# Nanobody mutations against a Corynebacterium pentapeptide repeat protein

Target, a Corynebacterium sequence with eight pentapeptide repeats, possibly one domain of a larger protein: MKSVKSGITRPVLKGGMIESISFEGEDLSNLLSGSAYFRLVSFERAVLVKANFIGSEFKGVSFAFADLRRARFDATNAYDCDFRGADVRGALLPGKPEEYAHHEGMIYDETTEFEY

Starting nanobody: QVQLVESGGGLVQPGGSLRLSCVASGFTLSSSNMNWFRQAPGKEREFVAGVLSSGDKAYYADSVKGRFTVSRDDAKNTVYLQMNSLKPEDTGVYYCKRIVYGSPIELWGQGTQVTVSS

Structure prediction before any mutation:
Amino acid sequence: MKSVKSGITRPVLKGGMIESISFEGEDLSNLLSGSAYFRLVSFERAVLVKANFIGSEFKGVSFAFADLRRARFDATNAYDCDFRGADVRGALLPGKPEEYAHHEGMIYDETTEFEY
Amino acid sequence: QVQLVESGGGLVQPGGSLRLSCVASGFTLSSSNMNWFRQAPGKEREFVAGVLSSGDKAYYADSVKGRFTVSRDDAKNTVYLQMNSLKPEDTGVYYCKRIVYGSPIELWGQGTQVTVSS
Repeated sequence: MKSVKSGITRPVLKGGMIESISFEGEDLSNLLSGSAYFRLVSFERAVLVKANFIGSEFKGVSFAFADLRRARFDATNAYDCDFRGADVRGALLPGKPEEYAHHEGMIYDETTEFEY
Repeated sequence: QVQLVESGGGLVQPGGSLRLSCVASGFTLSSSNMNWFRQAPGKEREFVAGVLSSGDKAYYADSVKGRFTVSRDDAKNTVYLQMNSLKPEDTGVYYCKRIVYGSPIELWGQGTQVTVSS
């Protein structure tokens, strides 16, 4: 799978349904991917700094060990999602960590918001 | 029966205003976050605005910031979308959606048509 690379333009991942795809280890900094439905997608170890997922839905998605610093999950929902070891400092995330499928080792601090 | 029913759509000239309503039945709105989406012909459904169950926070797509306001009246089990300074690109079917965090349950209304045309 070919990654979308960031430069002076933001990578964009649009489409109604994004399903059964791996972006593991990809650099997707500043990703614009709002209003999408993600099912069985891996962002494991991806760099998603400042990614914008506003209004998206996540079912069975892995963000394990991803760099999600300053990412925006405004108005989203995450069901059966894995956030183990994700760095979420400065991010806004859906719901509470205990509602995720896995959340062990998440890196967060007072700058992290959980929307519930 | 659990449902959401949108109303208030119509034909309006550019620069005009409309107020959409989304009435919930079969559940108490106060426990839910609510999003508005729209879908133009030939395009994917896109996020417009959302409001938290607390009423304290609202979120807007960049394309509508400053022009649209989402609000809720939990006593009437209703969410509103006030749309001002309407543009032809705002044309589409507007849907409300219930959000229950950590749940696979999806509940959408049937939609109300908004047409912005001179």

The starting nanobody lay across target strands carrying E57, K59, N77, Y79 and E115, and the adjoining loops. Its framework residues F37 and F47 packed around target G55, while CDR1 and CDR2 reached target A75 and E115, respectively. CDR3 made backbone hydrogen bonds to target N77 and K59, and salt bridges to target E57 and K59.

All structures and outcomes described here are computed predictions, and none was checked by experiment. Numbering is sequential along each chain rather than by an antibody scheme. Mutations were all in the nanobody, and each mutant was compared with its parent, the best design at that point.

## 1. S to N at position 103

Changing S to N at position 103 in CDR3 lowered predicted affinity. The backbone hydrogen bond to target N77 survived, but target K59 lost both its hydrogen bond with binder P104 and its salt bridge with binder E106. The larger side chain may have displaced the following part of the loop.

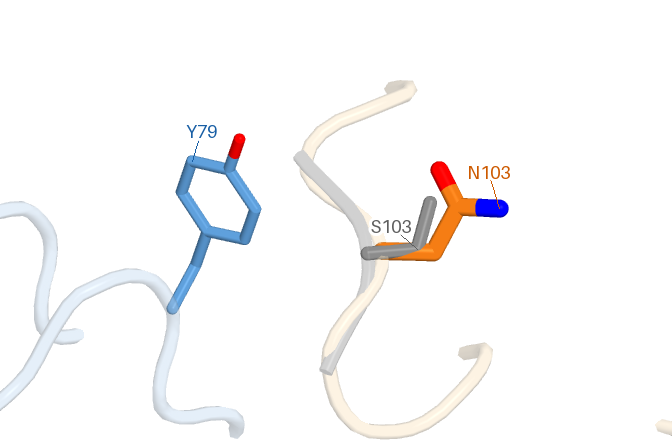
S to N at position 103 near target Y79, with the old side chain in gray, the new one in orange and target residues in blue. Dashes in these pictures mark polar contacts in a single prediction; the description keeps to bonds found in a majority of the models.

## 2. L to F at position 52 and Y to N at position 101

The mutant combining L to F at position 52 (CDR2) with Y to N at position 101 (CDR3) scored far below the parent. Both original residues had packed against target E115. Y101 had also hydrogen-bonded to it and lain against target P94, G95 and Y116, a surface that asparagine is probably too short to cover. No reliable binding mode emerged, and neither mutation could be singled out.

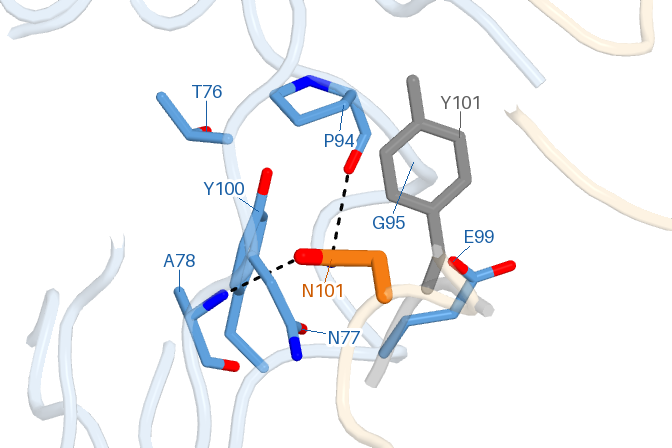
Y to N at position 101, with target N77, P94, G95 and E99.

## 3. K to S at position 97

Predicted affinity fell sharply with K to S at position 97 in CDR3. The lysine had formed a salt bridge with target E57, and without it the nanobody could not be placed with confidence. Serine, short and neutral, presumably left that carboxylate uncompensated beside binder E106, which is also negative.

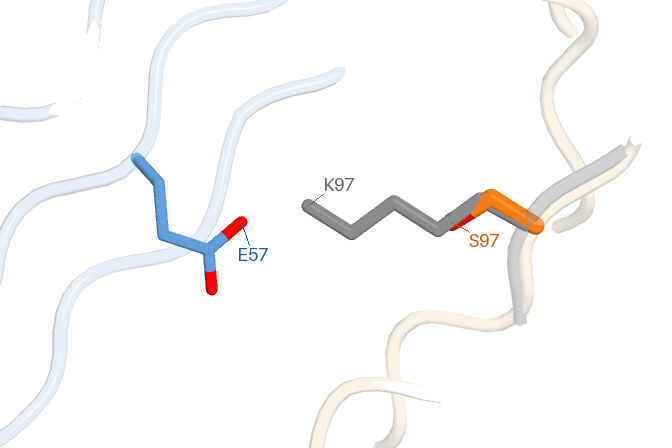
K to S at position 97, laid onto the parent's pose, with target E57.

## 4. L to F at position 52 and Y to V at position 101

Pairing L to F at position 52 with Y to V at position 101 also caused a large fall in predicted affinity. Valine lacks the tyrosine's reach and the hydroxyl available for bonding to target E115. However, the modelled complex was uncertain, and the bulkier F52, shared with mutant 2, could also have been responsible.

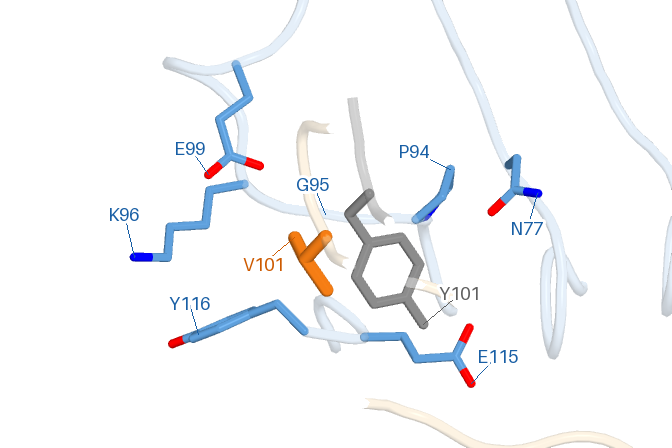
Y to V at position 101, with target P94, G95, E115 and Y116.

## 5. N to M at position 35

With N to M at position 35 in CDR1, the design scored far below the parent. N35 had hydrogen-bonded to the backbone of target A75, and the mutant had no dependable pose. Methionine is longer and lacks the amide, so it probably forfeited that bond and may have crowded the site.

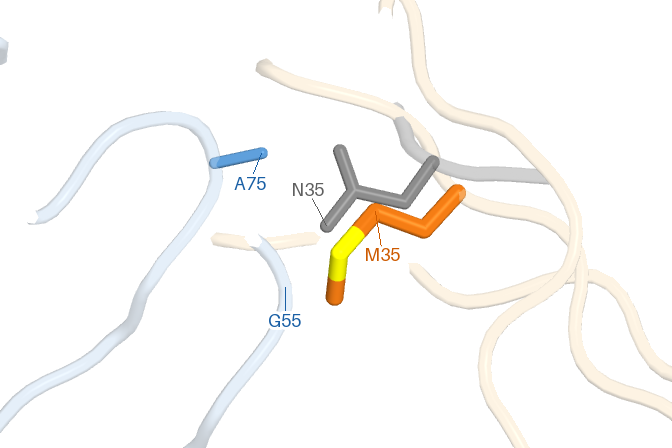
N to M at position 35, with target G55 and A75.

## 6. Y to H at position 101 and G to D at position 102

Two adjacent CDR3 mutations, Y to H at position 101 and G to D at position 102, lowered predicted affinity steeply. Histidine offered a smaller ring to the target surface around G95, while aspartate added bulk and charge where the glycine backbone had bonded to target N77. The pose was too uncertain to show which mattered.

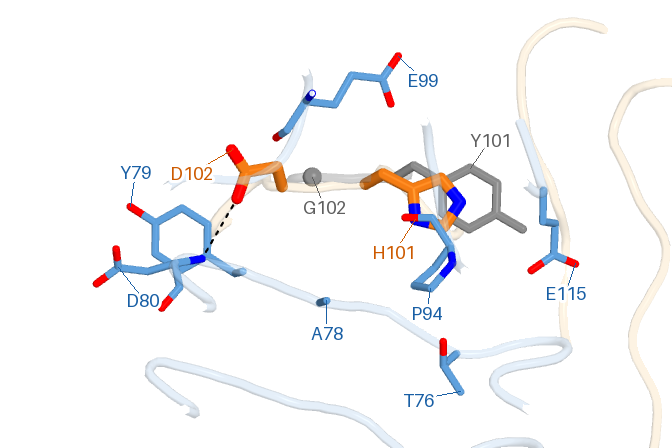
Y to H at position 101 and G to D at position 102, with target T76, A78, P94 and E115.

## 7. N to F at position 35 and S to G at position 103

The combination of N to F at position 35 and S to G at position 103 scored far below the parent. The original residues had hydrogen-bonded to target A75 and N77, respectively, and the mutant found no convincing placement. Losing the amide could explain this, as in mutant 5, although glycine may also have loosened CDR3.

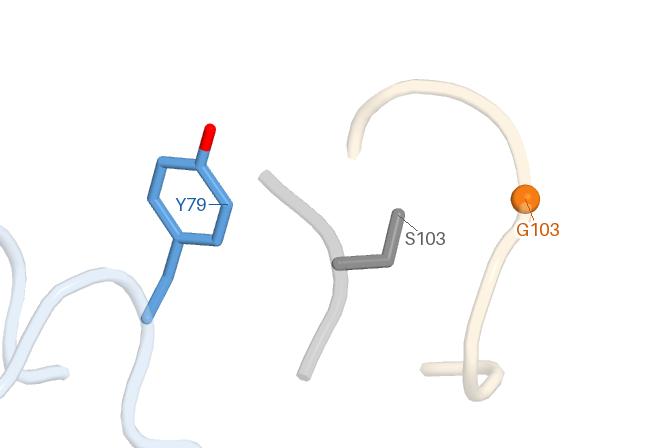
S to G at position 103, laid onto the parent's pose, with target Y79.

## 8. S to D at position 103

On its own, S to D at position 103 produced a large drop in predicted affinity. The serine's bond to target N77 had used its backbone, which aspartate retains, yet no trustworthy complex was obtained. Since the similarly sized asparagine did less harm, negative charge probably added to a problem of fit.

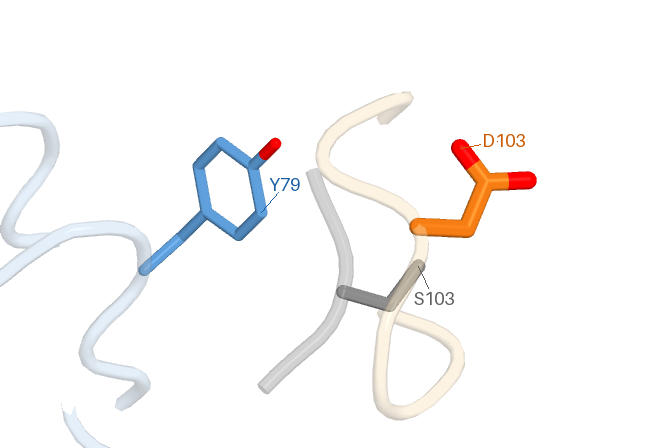
S to D at position 103, laid onto the parent's pose, with target Y79.

## 9. G to D at position 102

Predicted affinity fell heavily for G to D at position 102 alone, so this mutation was enough to account for mutant 6. The binding mode was again unresolved. Glycine may allow a close approach or backbone conformation that supports the hydrogen bond to target N77.

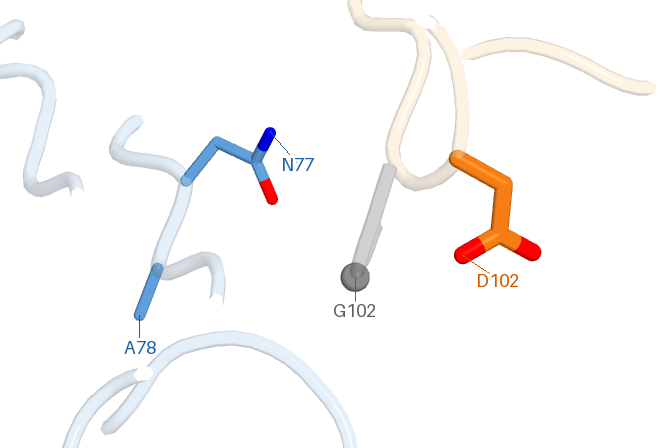
G to D at position 102, laid onto the parent's pose, with target N77 and A78.

## 10. Y to F at position 59 and V to P at position 100

A mutant carrying Y to F at position 59 (CDR2) and V to P at position 100 (CDR3) scored below the parent. F59 packed against target D74, A75, L92 and E115 but lost the hydrogen bond to E115. P100 only grazed target N77, and the backbone bonds to N77 from binder positions 100 and 102 both disappeared, as did Y101's packing against target E115. Proline lacks a backbone NH and may have distorted the loop, but its effect was not isolated.

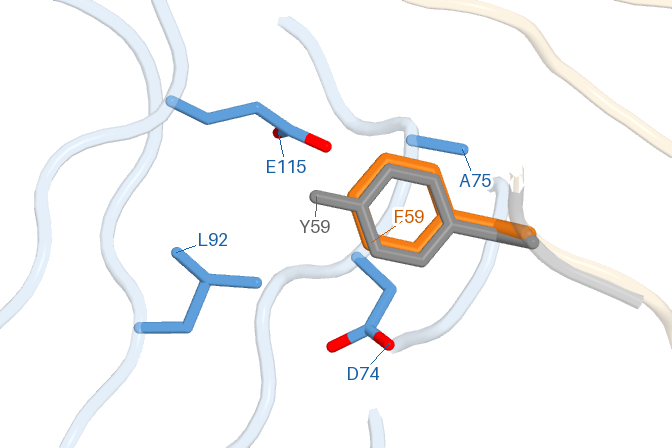
Y to F at position 59, with target D74, A75, L92 and E115.

## 11. S to D at position 103 and P to G at position 104

Together, S to D at position 103 and P to G at position 104 sent predicted affinity far down. The proline had packed against target Y79 and bonded through its backbone to target K59. The mutant could not be positioned reliably, so any flexibility added by glycine evidently failed to rescue D103.

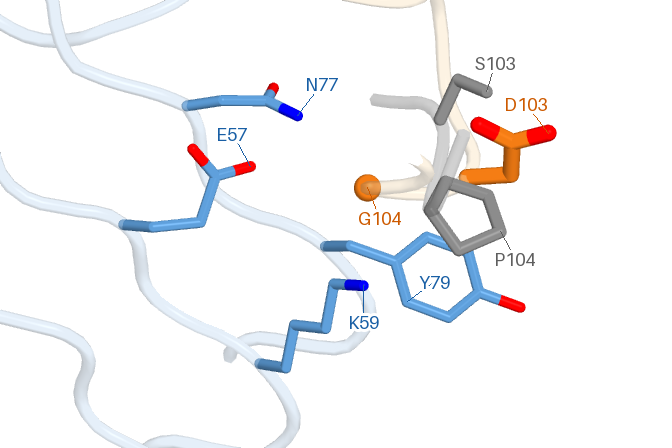
S to D at position 103 and P to G at position 104, laid onto the parent's pose, with target K59, N77 and Y79.

## 12. Y to R at position 101

Changing Y to R at position 101 raised predicted affinity. Arginine kept the packing against target G95 and Y116, gave up target P94 and E115, and formed a salt bridge with E99 in a target helix. That charge pair apparently outweighed the lost hydrogen bonds, including the one from binder V100 to target N77, and the nearby positive charge of target K96. This mutant became the parent.

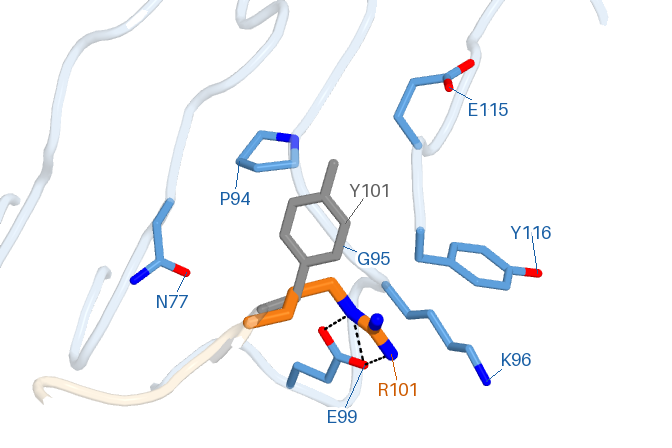
Y to R at position 101, with target G95, K96, E99, E115 and Y116.

## 13. G to L at position 102 and P to G at position 104

With G to L at position 102 and P to G at position 104, the design scored far below its new parent. L102 packed against target E99 but lost the backbone bond to target N77. G104 made only marginal contact with target K59 and Y79, and binder R101 came away from target G95. CDR3 appeared to have been unseated, by either or both mutations.

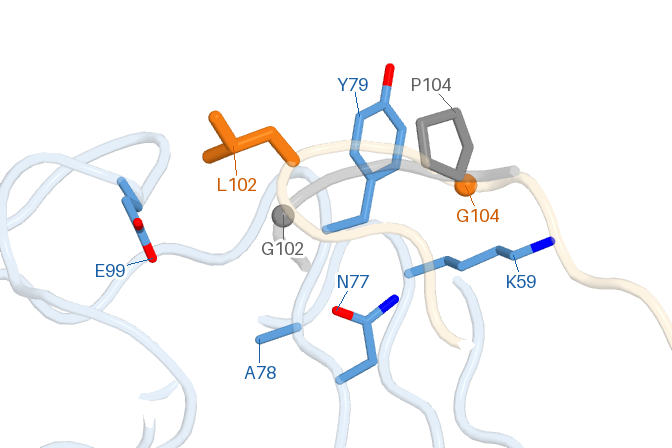
G to L at position 102 and P to G at position 104, with target K59, N77, Y79 and E99.

## 14. Y to V at position 59 and I to M at position 99

Predicted affinity rose for Y to V at position 59 combined with I to M at position 99 (CDR3). V59 gave up target D74 and E115, including the hydrogen bond, and packed against target I54 and A75, a nonpolar patch suited to valine. M99 brushed target E57, A75, T76 and N77, whereas isoleucine had packed against N77. Binder F37 gained packing against target S35, and binder E106 lost a hydrogen bond that it had made to target Y37 in the parent. The contacts did not clearly explain the gain, and neither mutation was tested alone. Both were carried forward.

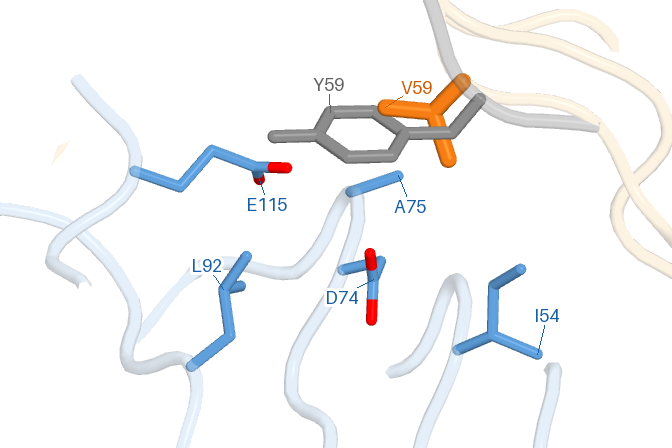
Y to V at position 59, with target I54, D74, A75 and E115.

## 15. L to R at position 52

The mutant with L to R at position 52 scored about level with the parent. Arginine still packed against target E115 and added packing and a hydrogen bond to target Y116, the latter with its backbone. The cost of desolvating and ordering a long, charged side chain may have cancelled these gains. L52 was retained.

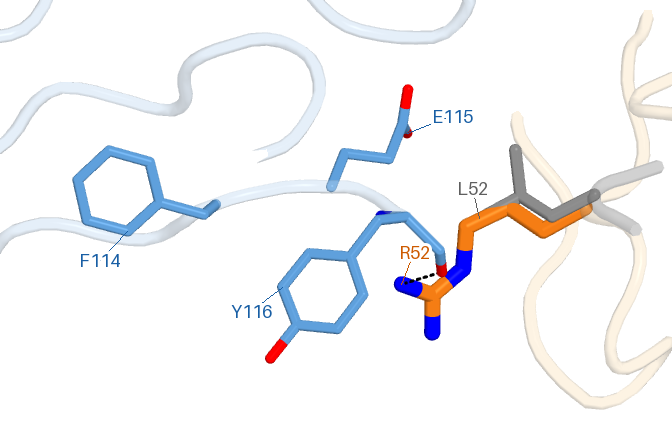
L to R at position 52, with target F114, E115 and Y116.

## 16. S to D at position 103 and P to G at position 104

Applied to the current parent, S to D at position 103 and P to G at position 104 again caused a large fall in predicted affinity. D103 packed against target Y79, while G104 kept no stable contact. Binder positions 102 and 103 both lost their backbone bonds to target N77, and R101 lost its packing against target G95, suggesting that much of the loop had shifted.

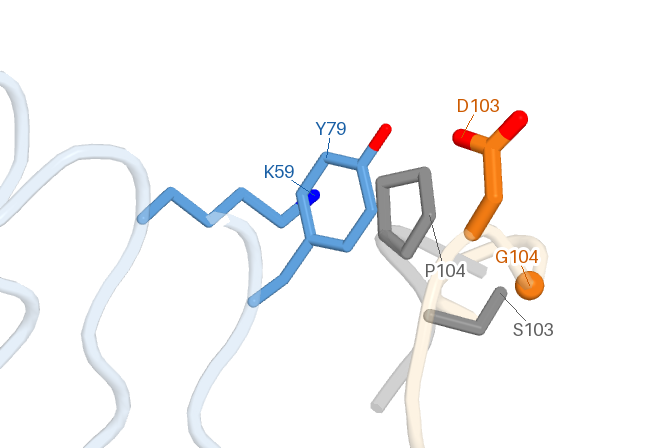
S to D at position 103 and P to G at position 104, with target K59 and Y79.

## 17. P to V at position 104

Substituting P to V at position 104 lowered predicted affinity. Valine packed against target Y37, losing the proline's packing against target K59 and Y79 and its backbone bond to K59. The proline ring probably both fitted this surface and held the backbone in place.

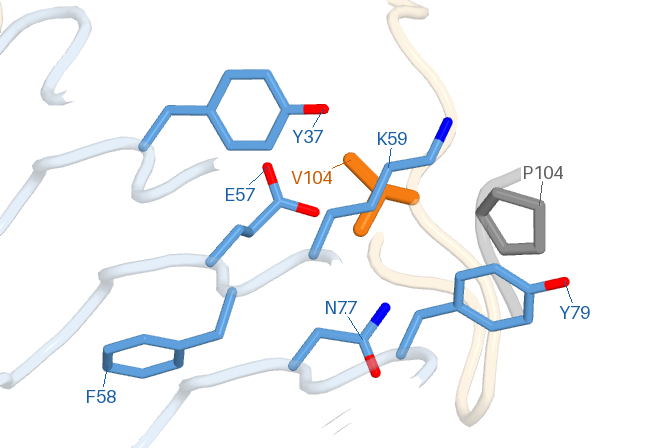
P to V at position 104, with target Y37, K59 and Y79.

## Final design and preferences of the target

Mutant 14 was the best design, carrying Y to V at position 59, I to M at position 99 and Y to R at position 101. It scored far above the starting nanobody, and its interface was predicted with confidence.

Final nanobody: QVQLVESGGGLVQPGGSLRLSCVASGFTLSSSNMNWFRQAPGKEREFVAGVLSSGDKAVYADSVKGRFTVSRDDAKNTVYLQMNSLKPEDTGVYYCKRMVRGSPIELWGQGTQVTVSS

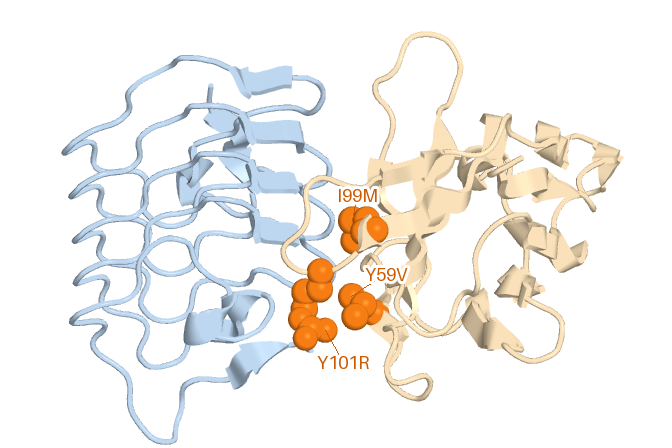
The final complex, with the target in pale blue, the nanobody in pale orange and the side chains that differ from the start as orange spheres.

The predictions favored positive side chains facing the target's glutamates: binder K97 at target E57, and binder R101 at target E99, where arginine also covered G95 and Y116. They favored keeping binder G102, S103 and P104, a compact segment whose backbone bonded to target N77 and K59 and whose proline rested on target Y79. The amide of binder N35 suited the backbone of target A75. Nonpolar binder F47 and V59 covered target I54 and A75, although valine's advantage could not be separated from that of M99. Position 52 accepted leucine or arginine about equally.

The predictions disfavored removing the charge at binder position 97, placing large nonpolar residues at 35, enlarging 102 or 103 (above all to aspartate at 103), and replacing the proline at 104.